The target is a DUF6950 domain-containing protein from Sphingomonadaceae, possibly one domain of it: MELGEYLRVKRPAWDWQTHDCSRWLDRWLVLRGHASAMEATGIVYDSERSAIRTIVLGRGLLPLWQRGMEAIGLPVVDEPQVGDAAILNAPTDDGHNRTTGIWTGQRWASVHRHGLICAPGDPLMIWRV

The starting binder is an antibody Fv: VH: QVQLQESGPGLVKPSETLSLTCTVSGFTEDYYEDHWVRQAPGKGLEWLGVINNNGNTDYNTPFTSRLTISVDTSKNQFSLKLSSVTAADTAVYYCARKDIFLVDHWGQGTLVTVSS VL: EIVLTQSPDFQSVTPKEKVTITCRASQSVWKVLHWYQQKPDQSPKLLIKHATELLSGIPSRFSGSGSGTDFTLTINSLEAEDAATYYCQQAKSFPFTFGQGTKLEIK

Folding the sequences together gives this model.
């Protein structure tokens, strides 16, 4: 699936069991023919509390995703290409300043509780997808 | 087909506020960025600022104190207000909408003259 | 603010010749650089996005190259209809900026 199609697919409402920023990025990895980073690390959660606990036990969103991306063999890169994944330094609804992103060629696309957000952004780490 | 049309007064007096509206039709994407760009007679393109569909704005540095860009998603319109205008603000003003992959849709432009 | 400097400012060109226009950024813009064509009394038209991606419907004689700070727009065999002003634009970092423009005329 190309990124344009993925970004235009109607997204379900935010739901800690079915749709959040991590699941949104992980689904993109699978649609691009990669293994699931979430499955590779055994990450499972079904509520905000269990998602927050997962992040805390993983020592942050970035270290969690680093382990996941390494486990599925996706390399870190310095400059993004369209469709590349990142962890972004960006405010979230719950007061954290990290989220997932997909590079559109000009912006980092990210999902938020209220829909799709895009920003020029400062990625903390970028992976070649 | 996506179409953009600028509207507003073609003549504005010095020290007053320049106000333009861009009306968008035929656009169906969830995410978009709405830009204003101007071009003084015989000069190059100057980016003024952007607003996205969530209301987030960014303005070019010389305009941060004078420029307001707003969006009305229910009317599929976005607008520009530039306060305290001078003759230097005489230009053709373009509105543009970009989707998430930078597919550009431009208005035809409207000349605004600042004159006594 | 990222300054884009185009070269040349102006060029008078014979049809069928190869034309090269350069754009230099004051700091890296990755590949977030776009090329626009503007004919008299018309809105700008996007030719190339992300430094190298030719838009649908744009003739294949147009091409773009570069990354980081140095970018090139090439017209491989100039046609009369290519007489226009060409602008590069960076959209990596706010504020977005245009180059000063390159005007091409037919001899």

The site centers on target residues Trp103 to Ala109 and Gly115 to Cys118, where nonpolar strand residues flank a loop carrying Gln106 and Arg107. Leu3, Leu7, Arg8 and Arg11 form an adjoining patch, and Glu79, Pro80 and Pro123 form another. Numbering runs sequentially along each chain. All structures and binding effects here are computed, and none has been checked by experiment. Each round alters the current lead, initially the starting binder.

Round 1. What does light-chain Trp30Tyr + His50Leu do? Trp30, in CDR-L1, lies against target Glu79, Pro80, Trp103 and Pro123. His50, in CDR-L2, rests on target Gly105 and hydrogen-bonds to its backbone.

Result: Predicted affinity falls, and the variant cannot be placed reliably on the target. A smaller ring at position 30 or leucine's inability to make the side-chain hydrogen bond could be responsible.

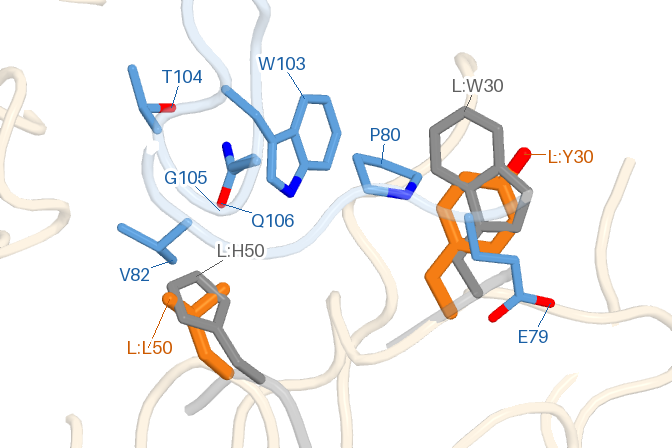
Light-chain Trp30Tyr + His50Leu near target Pro80, Trp103 and Gly105, with old side chains gray, new ones orange and target residues blue. In every panel, a dashed line is a polar contact in that particular model; a bond that most other predictions lack is treated as absent in the text.

Round 2. Light-chain Glu53, in CDR-L2, only grazes target Val82. How does Glu53Thr fare?

Result: The change is expected to hurt, and the binding geometry becomes uncertain. So faint an original contact does not explain the loss.

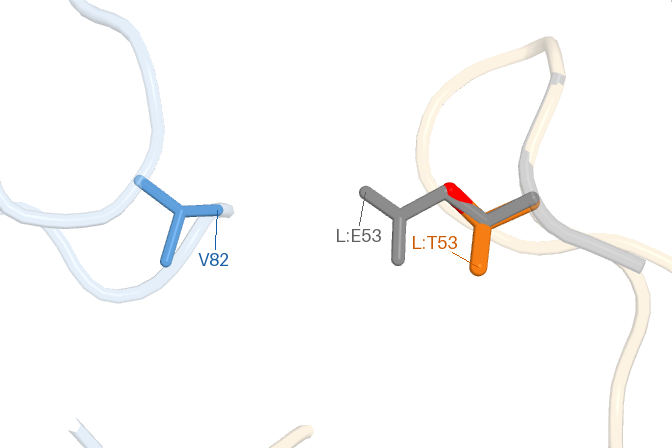
Light-chain Glu53Thr beside target Val82.

Round 3. What happens with light-chain Trp30Ile alone, replacing the ring that covers target Glu79, Pro80, Trp103 and Pro123?

Result: Predicted affinity falls sharply, with no dependable model of the complex. Isoleucine is hydrophobic too, but its short side chain, branched next to the backbone, may fit this broad patch poorly.

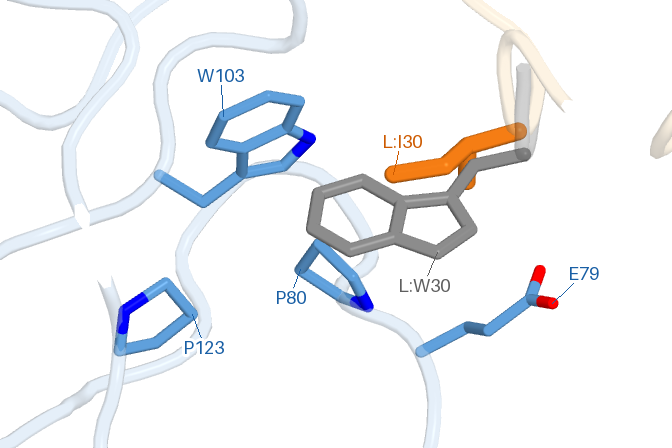
Light-chain Trp30Ile with target Glu79, Pro80, Trp103 and Pro123.

Round 4. Heavy-chain Leu102, in CDR-H3, leans on target Gln106. What follows from Leu102Pro?

Result: Predicted affinity holds about level. Proline only brushes Gln106, and heavy-chain Phe101 loses contact with target Leu3. The leucine's packing seems to offer little net benefit.

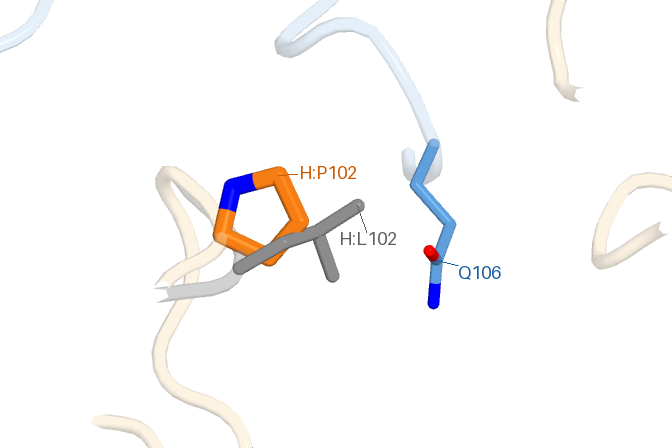
Heavy-chain Leu102Pro beside target Gln106.

Round 5. Heavy-chain Glu33, in CDR-H1, forms a salt bridge with target Arg107. What is the effect of Glu33Ile?

Result: This is expected to hurt badly, and no trustworthy arrangement of the complex emerges. The likely cost is leaving the positive arginine beside a hydrocarbon instead of a negative partner.

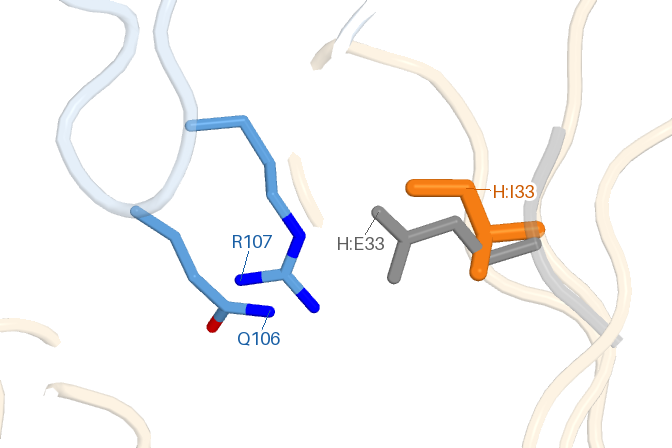
Heavy-chain Glu33Ile, laid onto the earlier design's pose, near target Gln106 and Arg107.

Round 6. What about heavy-chain His35Gln, at a CDR-H1 position just within reach of target Arg107?

Result: There is little difference in predicted affinity. Gln35 makes no lasting target contact. Elsewhere, light-chain Ser67 gains a hydrogen bond to target Glu79 while heavy-chain Asp30 loses its salt bridge to target Arg11, shifts that may offset each other.

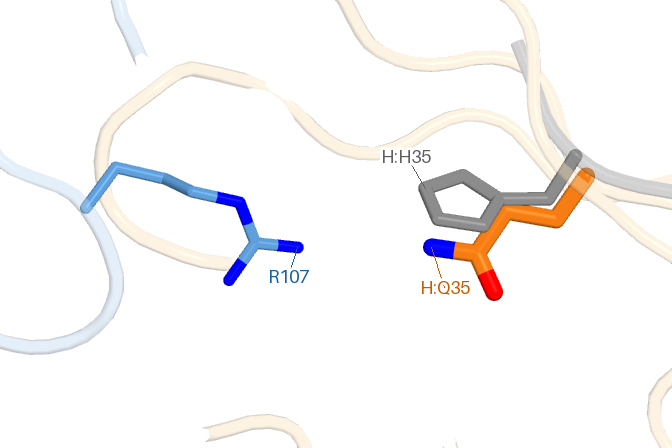
Heavy-chain His35Gln beside target Arg107.

Round 7. Light-chain Val32, in CDR-L1, sits against target Trp103 and Gln106. How does the design respond to Val32Asp?

Result: A large fall in predicted affinity follows, and the antibody's placement is unresolved. Burying a carboxylate against tryptophan probably strips away its water without supplying a countercharge. The starting binder remains the current lead.

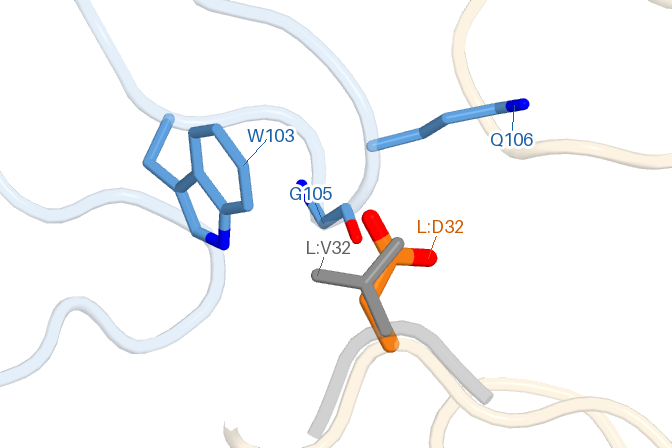
Light-chain Val32Asp with target Trp103, Gly105 and Gln106.

Round 8. What does heavy-chain Leu102Gly do, removing the side chain that rests on target Gln106?

Result: Predicted affinity rises sharply, and this variant becomes the current lead. Gly102 hardly meets Gln106, but light-chain His50 gains a hydrogen bond to that residue, while light-chain Ala91 stops packing against it. Heavy-chain Ile100 trades target Leu7 for Ala109. Since proline also gives up the leucine's packing without a gain, glycine's minimal size or backbone freedom may be what lets the surrounding loops settle.

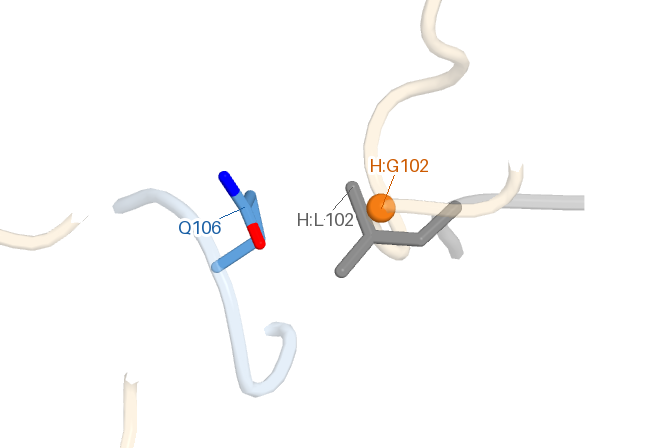
Heavy-chain Leu102Gly beside target Gln106.

Round 9. Heavy-chain Asp58, in CDR-H2, has no consistent contact with the target. What comes of Asp58Tyr?

Result: Predicted affinity is essentially unchanged, so Asp58 stays. The tyrosine finds no steady partner either. The new contacts of heavy-chain Ile100 with target Ala109 and light-chain His50 with target Gln106 drop out, suggesting that they alone do not explain the gain in round 8.

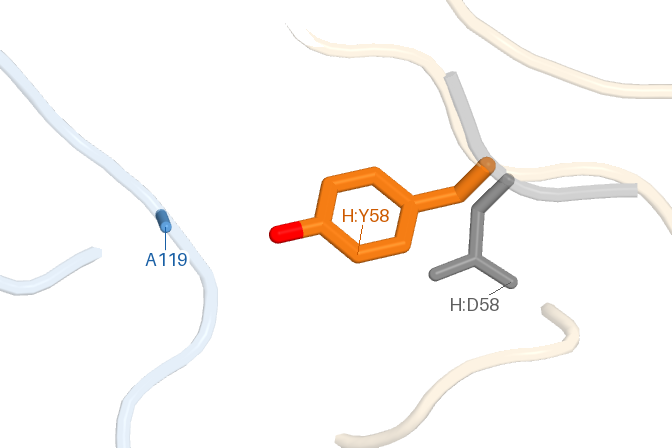
Heavy-chain Asp58Tyr with target Ala119.

Round 10. How does heavy-chain Asp30Glu + light-chain Phe96Leu compare? Asp30, in CDR-H1, has no stable target contact in the current lead, while Phe96, in CDR-L3, lies against target Arg107.

Result: The pair is expected to help, and both changes are carried forward. Glu30 forms a salt bridge with target Arg11, packs against target Leu116 and hydrogen-bonds to its backbone. Heavy-chain Ile100 also gains contact with Leu116, whereas light-chain Leu96 only skims Arg107. Glutamate's extra reach is a plausible cause, though this round cannot separate the two changes.

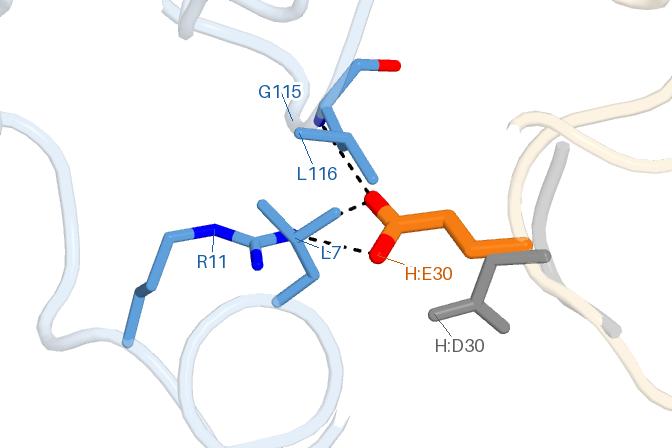
Heavy-chain Asp30Glu with target Leu7, Arg11, Gly115 and Leu116.

Round 11. Light-chain Trp30 still spans target Glu79, Pro80, Trp103 and Pro123. What does Trp30Leu do?

Result: Predicted affinity scarcely moves, and Trp30 is retained. Leucine keeps the contacts with Glu79 and Pro80, so an aromatic ring appears dispensable here. The contrast with isoleucine in round 3 could reflect leucine's different branching, or a current lead better able to absorb the loss.

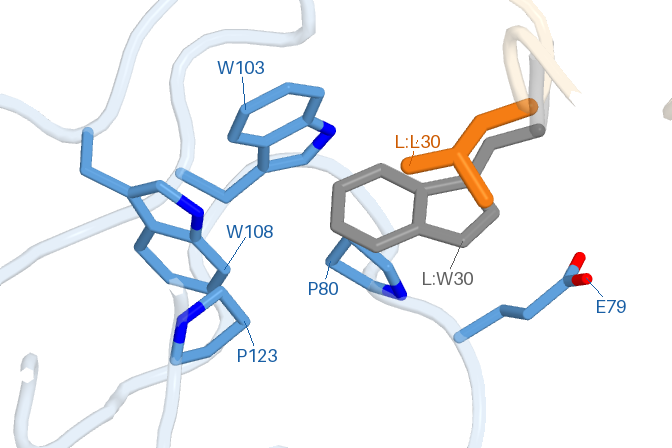
Light-chain Trp30Leu with target Glu79, Pro80, Trp103 and Pro123.

Round 12. Light-chain Leu96 makes only glancing contact with target Arg107. What happens on reverting it with Leu96Phe?

Result: The reversal is neutral for predicted affinity, and Leu96 stays. The ring packs against Arg107 again, apparently to little effect. This points to heavy-chain Asp30Glu as the source of the gain in round 10.

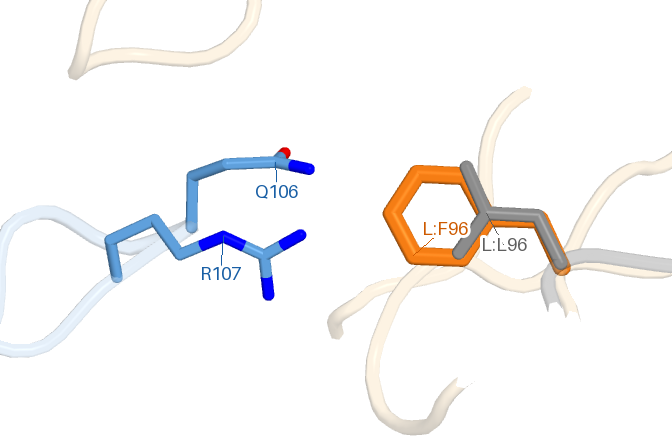
Light-chain Leu96Phe near target Gln106 and Arg107.

Round 13. Heavy-chain Asn52, in CDR-H2, lacks a regular partner on the target. How does Asn52Phe fare?

Result: Predicted affinity rises, making this the current lead. Phe52 settles against target Cys118. Heavy-chain Asn53 gains a hydrogen bond to the backbone of target Leu116, and light-chain Phe94 now meets target Arg107. The ring probably covers nonpolar surface that the small, polar asparagine leaves unused.

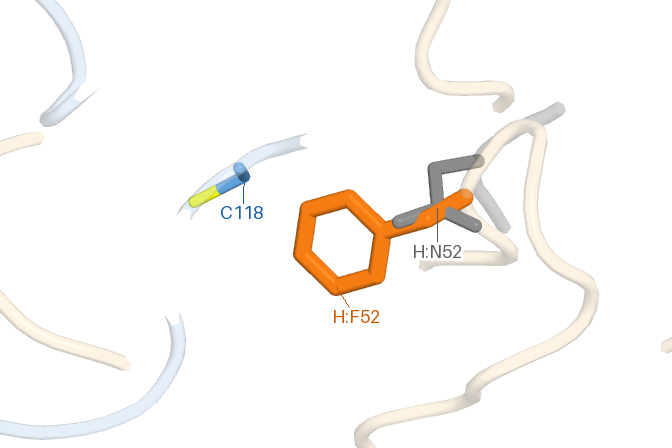
Heavy-chain Asn52Phe beside target Cys118.

Round 14. What is the effect of heavy-chain Tyr31Phe + Ile100Asn? Tyr31, in CDR-H1, lies along target Leu116, Ile117 and Cys118. Ile100, in CDR-H3, nestles against target Thr104, Ala109 and Leu116, and its backbone hydrogen-bonds to Thr104.

Result: Together they are expected to hurt severely. Phe31 touches only Leu116, and Asn100 keeps only the backbone hydrogen bond. Heavy-chain Glu30 and Asn53 also lose their hold on Leu116. A polar amide likely suits this nonpolar patch poorly, but the missing tyrosine hydroxyl may contribute too.

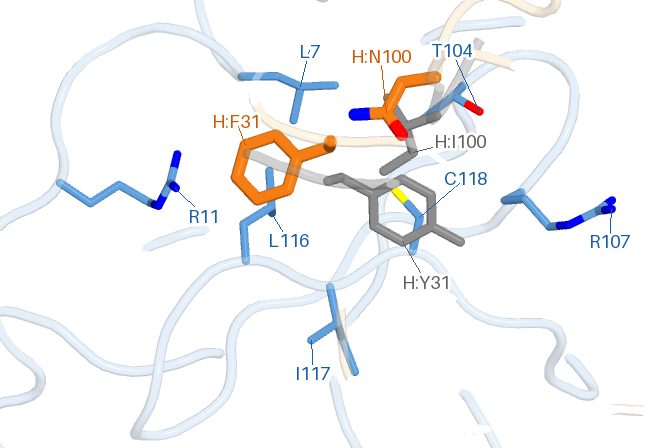
Heavy-chain Tyr31Phe + Ile100Asn with target Thr104, Leu116, Ile117 and Cys118.

Round 15. What follows from heavy-chain Glu30Asp + light-chain Val32Ser? Glu30 engages target Arg11 and Leu116, and Val32 rests on target Trp103 and Gln106.

Result: Predicted affinity falls, and neither change is kept. Asp30 holds no steady contact, Ser32 merely grazes target Trp103 and Gly105, and light-chain His50 no longer packs against Gln106. Both the shorter acid and the lost nonpolar bulk may matter, consistent with rounds 7 and 10.

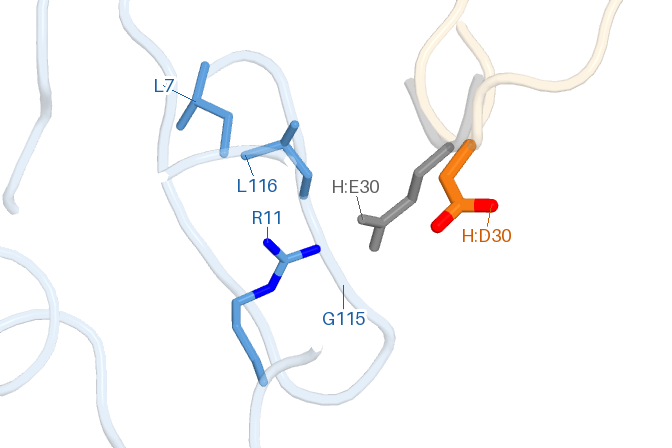
Heavy-chain Glu30Asp with target Leu7, Arg11, Gly115 and Leu116.

Round 16. What does light-chain Leu96Ala do, trimming a side chain that just brushes target Arg107?

Result: Predicted affinity stays about the same, and the current lead stands. Ala96 has no persistent target contact. With phenylalanine, leucine and alanine performing alike, this side chain seems to contribute little.

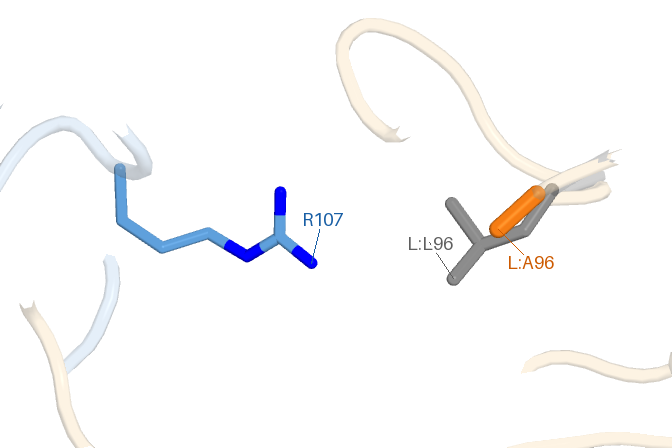
Light-chain Leu96Ala beside target Arg107.

Round 17. How does heavy-chain Glu33Ile + Phe52Ile compare? Glu33 pairs with the charge of target Arg107, and Phe52 covers target Cys118.

Result: Predicted affinity falls steeply, and the modelled complex is too uncertain to read. Glu33Ile alone does similar damage in round 5, so the lost salt bridge may be explanation enough. The separate effect of Phe52Ile is unknown.

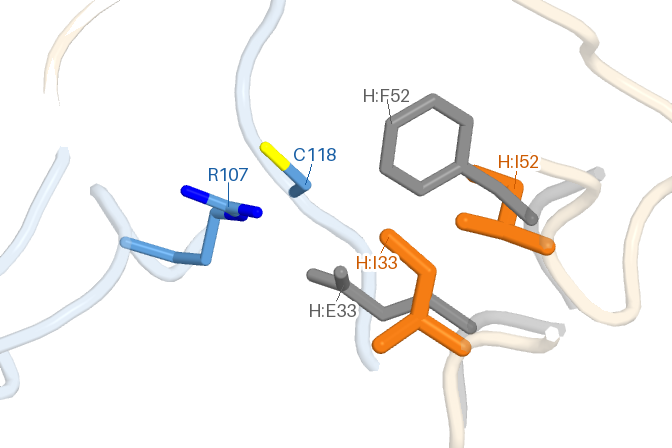
Heavy-chain Glu33Ile + Phe52Ile, laid onto the earlier design's pose, near target Arg107 and Cys118.

The best design overall is the one from round 13: VH: QVQLQESGPGLVKPSETLSLTCTVSGFTEEYYEDHWVRQAPGKGLEWLGVIFNNGNTDYNTPFTSRLTISVDTSKNQFSLKLSSVTAADTAVYYCARKDIFGVDHWGQGTLVTVSS VL: EIVLTQSPDFQSVTPKEKVTITCRASQSVWKVLHWYQQKPDQSPKLLIKHATELLSGIPSRFSGSGSGTDFTLTINSLEAEDAATYYCQQAKSFPLTFGQGTKLEIK

It carries heavy-chain Asp30Glu + Asn52Phe + Leu102Gly and light-chain Phe96Leu. Its predicted affinity is far above that of the starting binder, and its interface is modelled with confidence.

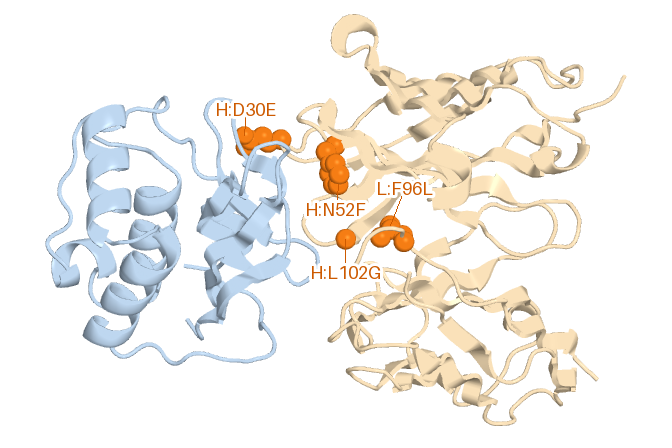
The final complex, with the target pale blue, the binder pale orange and side chains that differ from the start as orange spheres.

Against this target, the predictions favor acidic side chains that reach its arginines. Heavy-chain Glu33 pairs with target Arg107, and at heavy-chain position 30 glutamate reaches target Arg11 and Leu116 better than aspartate. Heavy-chain Glu29 pairs with target Arg8, though no round tests it.

They also favor nonpolar cover for the target's Leu116 to Cys118 strand, supplied by heavy-chain Tyr31, Phe52 and Ile100, of which only Phe52 is tested alone. Heavy-chain Phe101, never varied, covers the target helix around Leu3 and Leu7. Near target Trp103 and Gln106, the preferred arrangement is glycine at heavy-chain 102, a compact nonpolar valine at light-chain 32 and tryptophan at light-chain 30, where leucine also serves in a later lead. Light-chain His34 and His50 supply hydrogen bonds to Gln106.

The predictions disfavor a hydrophobic replacement for heavy-chain Glu33, an acid at light-chain 32, isoleucine at light-chain 30 and, for unclear reasons, threonine at light-chain 53. Polar replacements for heavy-chain Ile100 are suspect as well. Heavy-chain 35 and 58 and light-chain 96 accept the changes tried with little predicted gain or loss.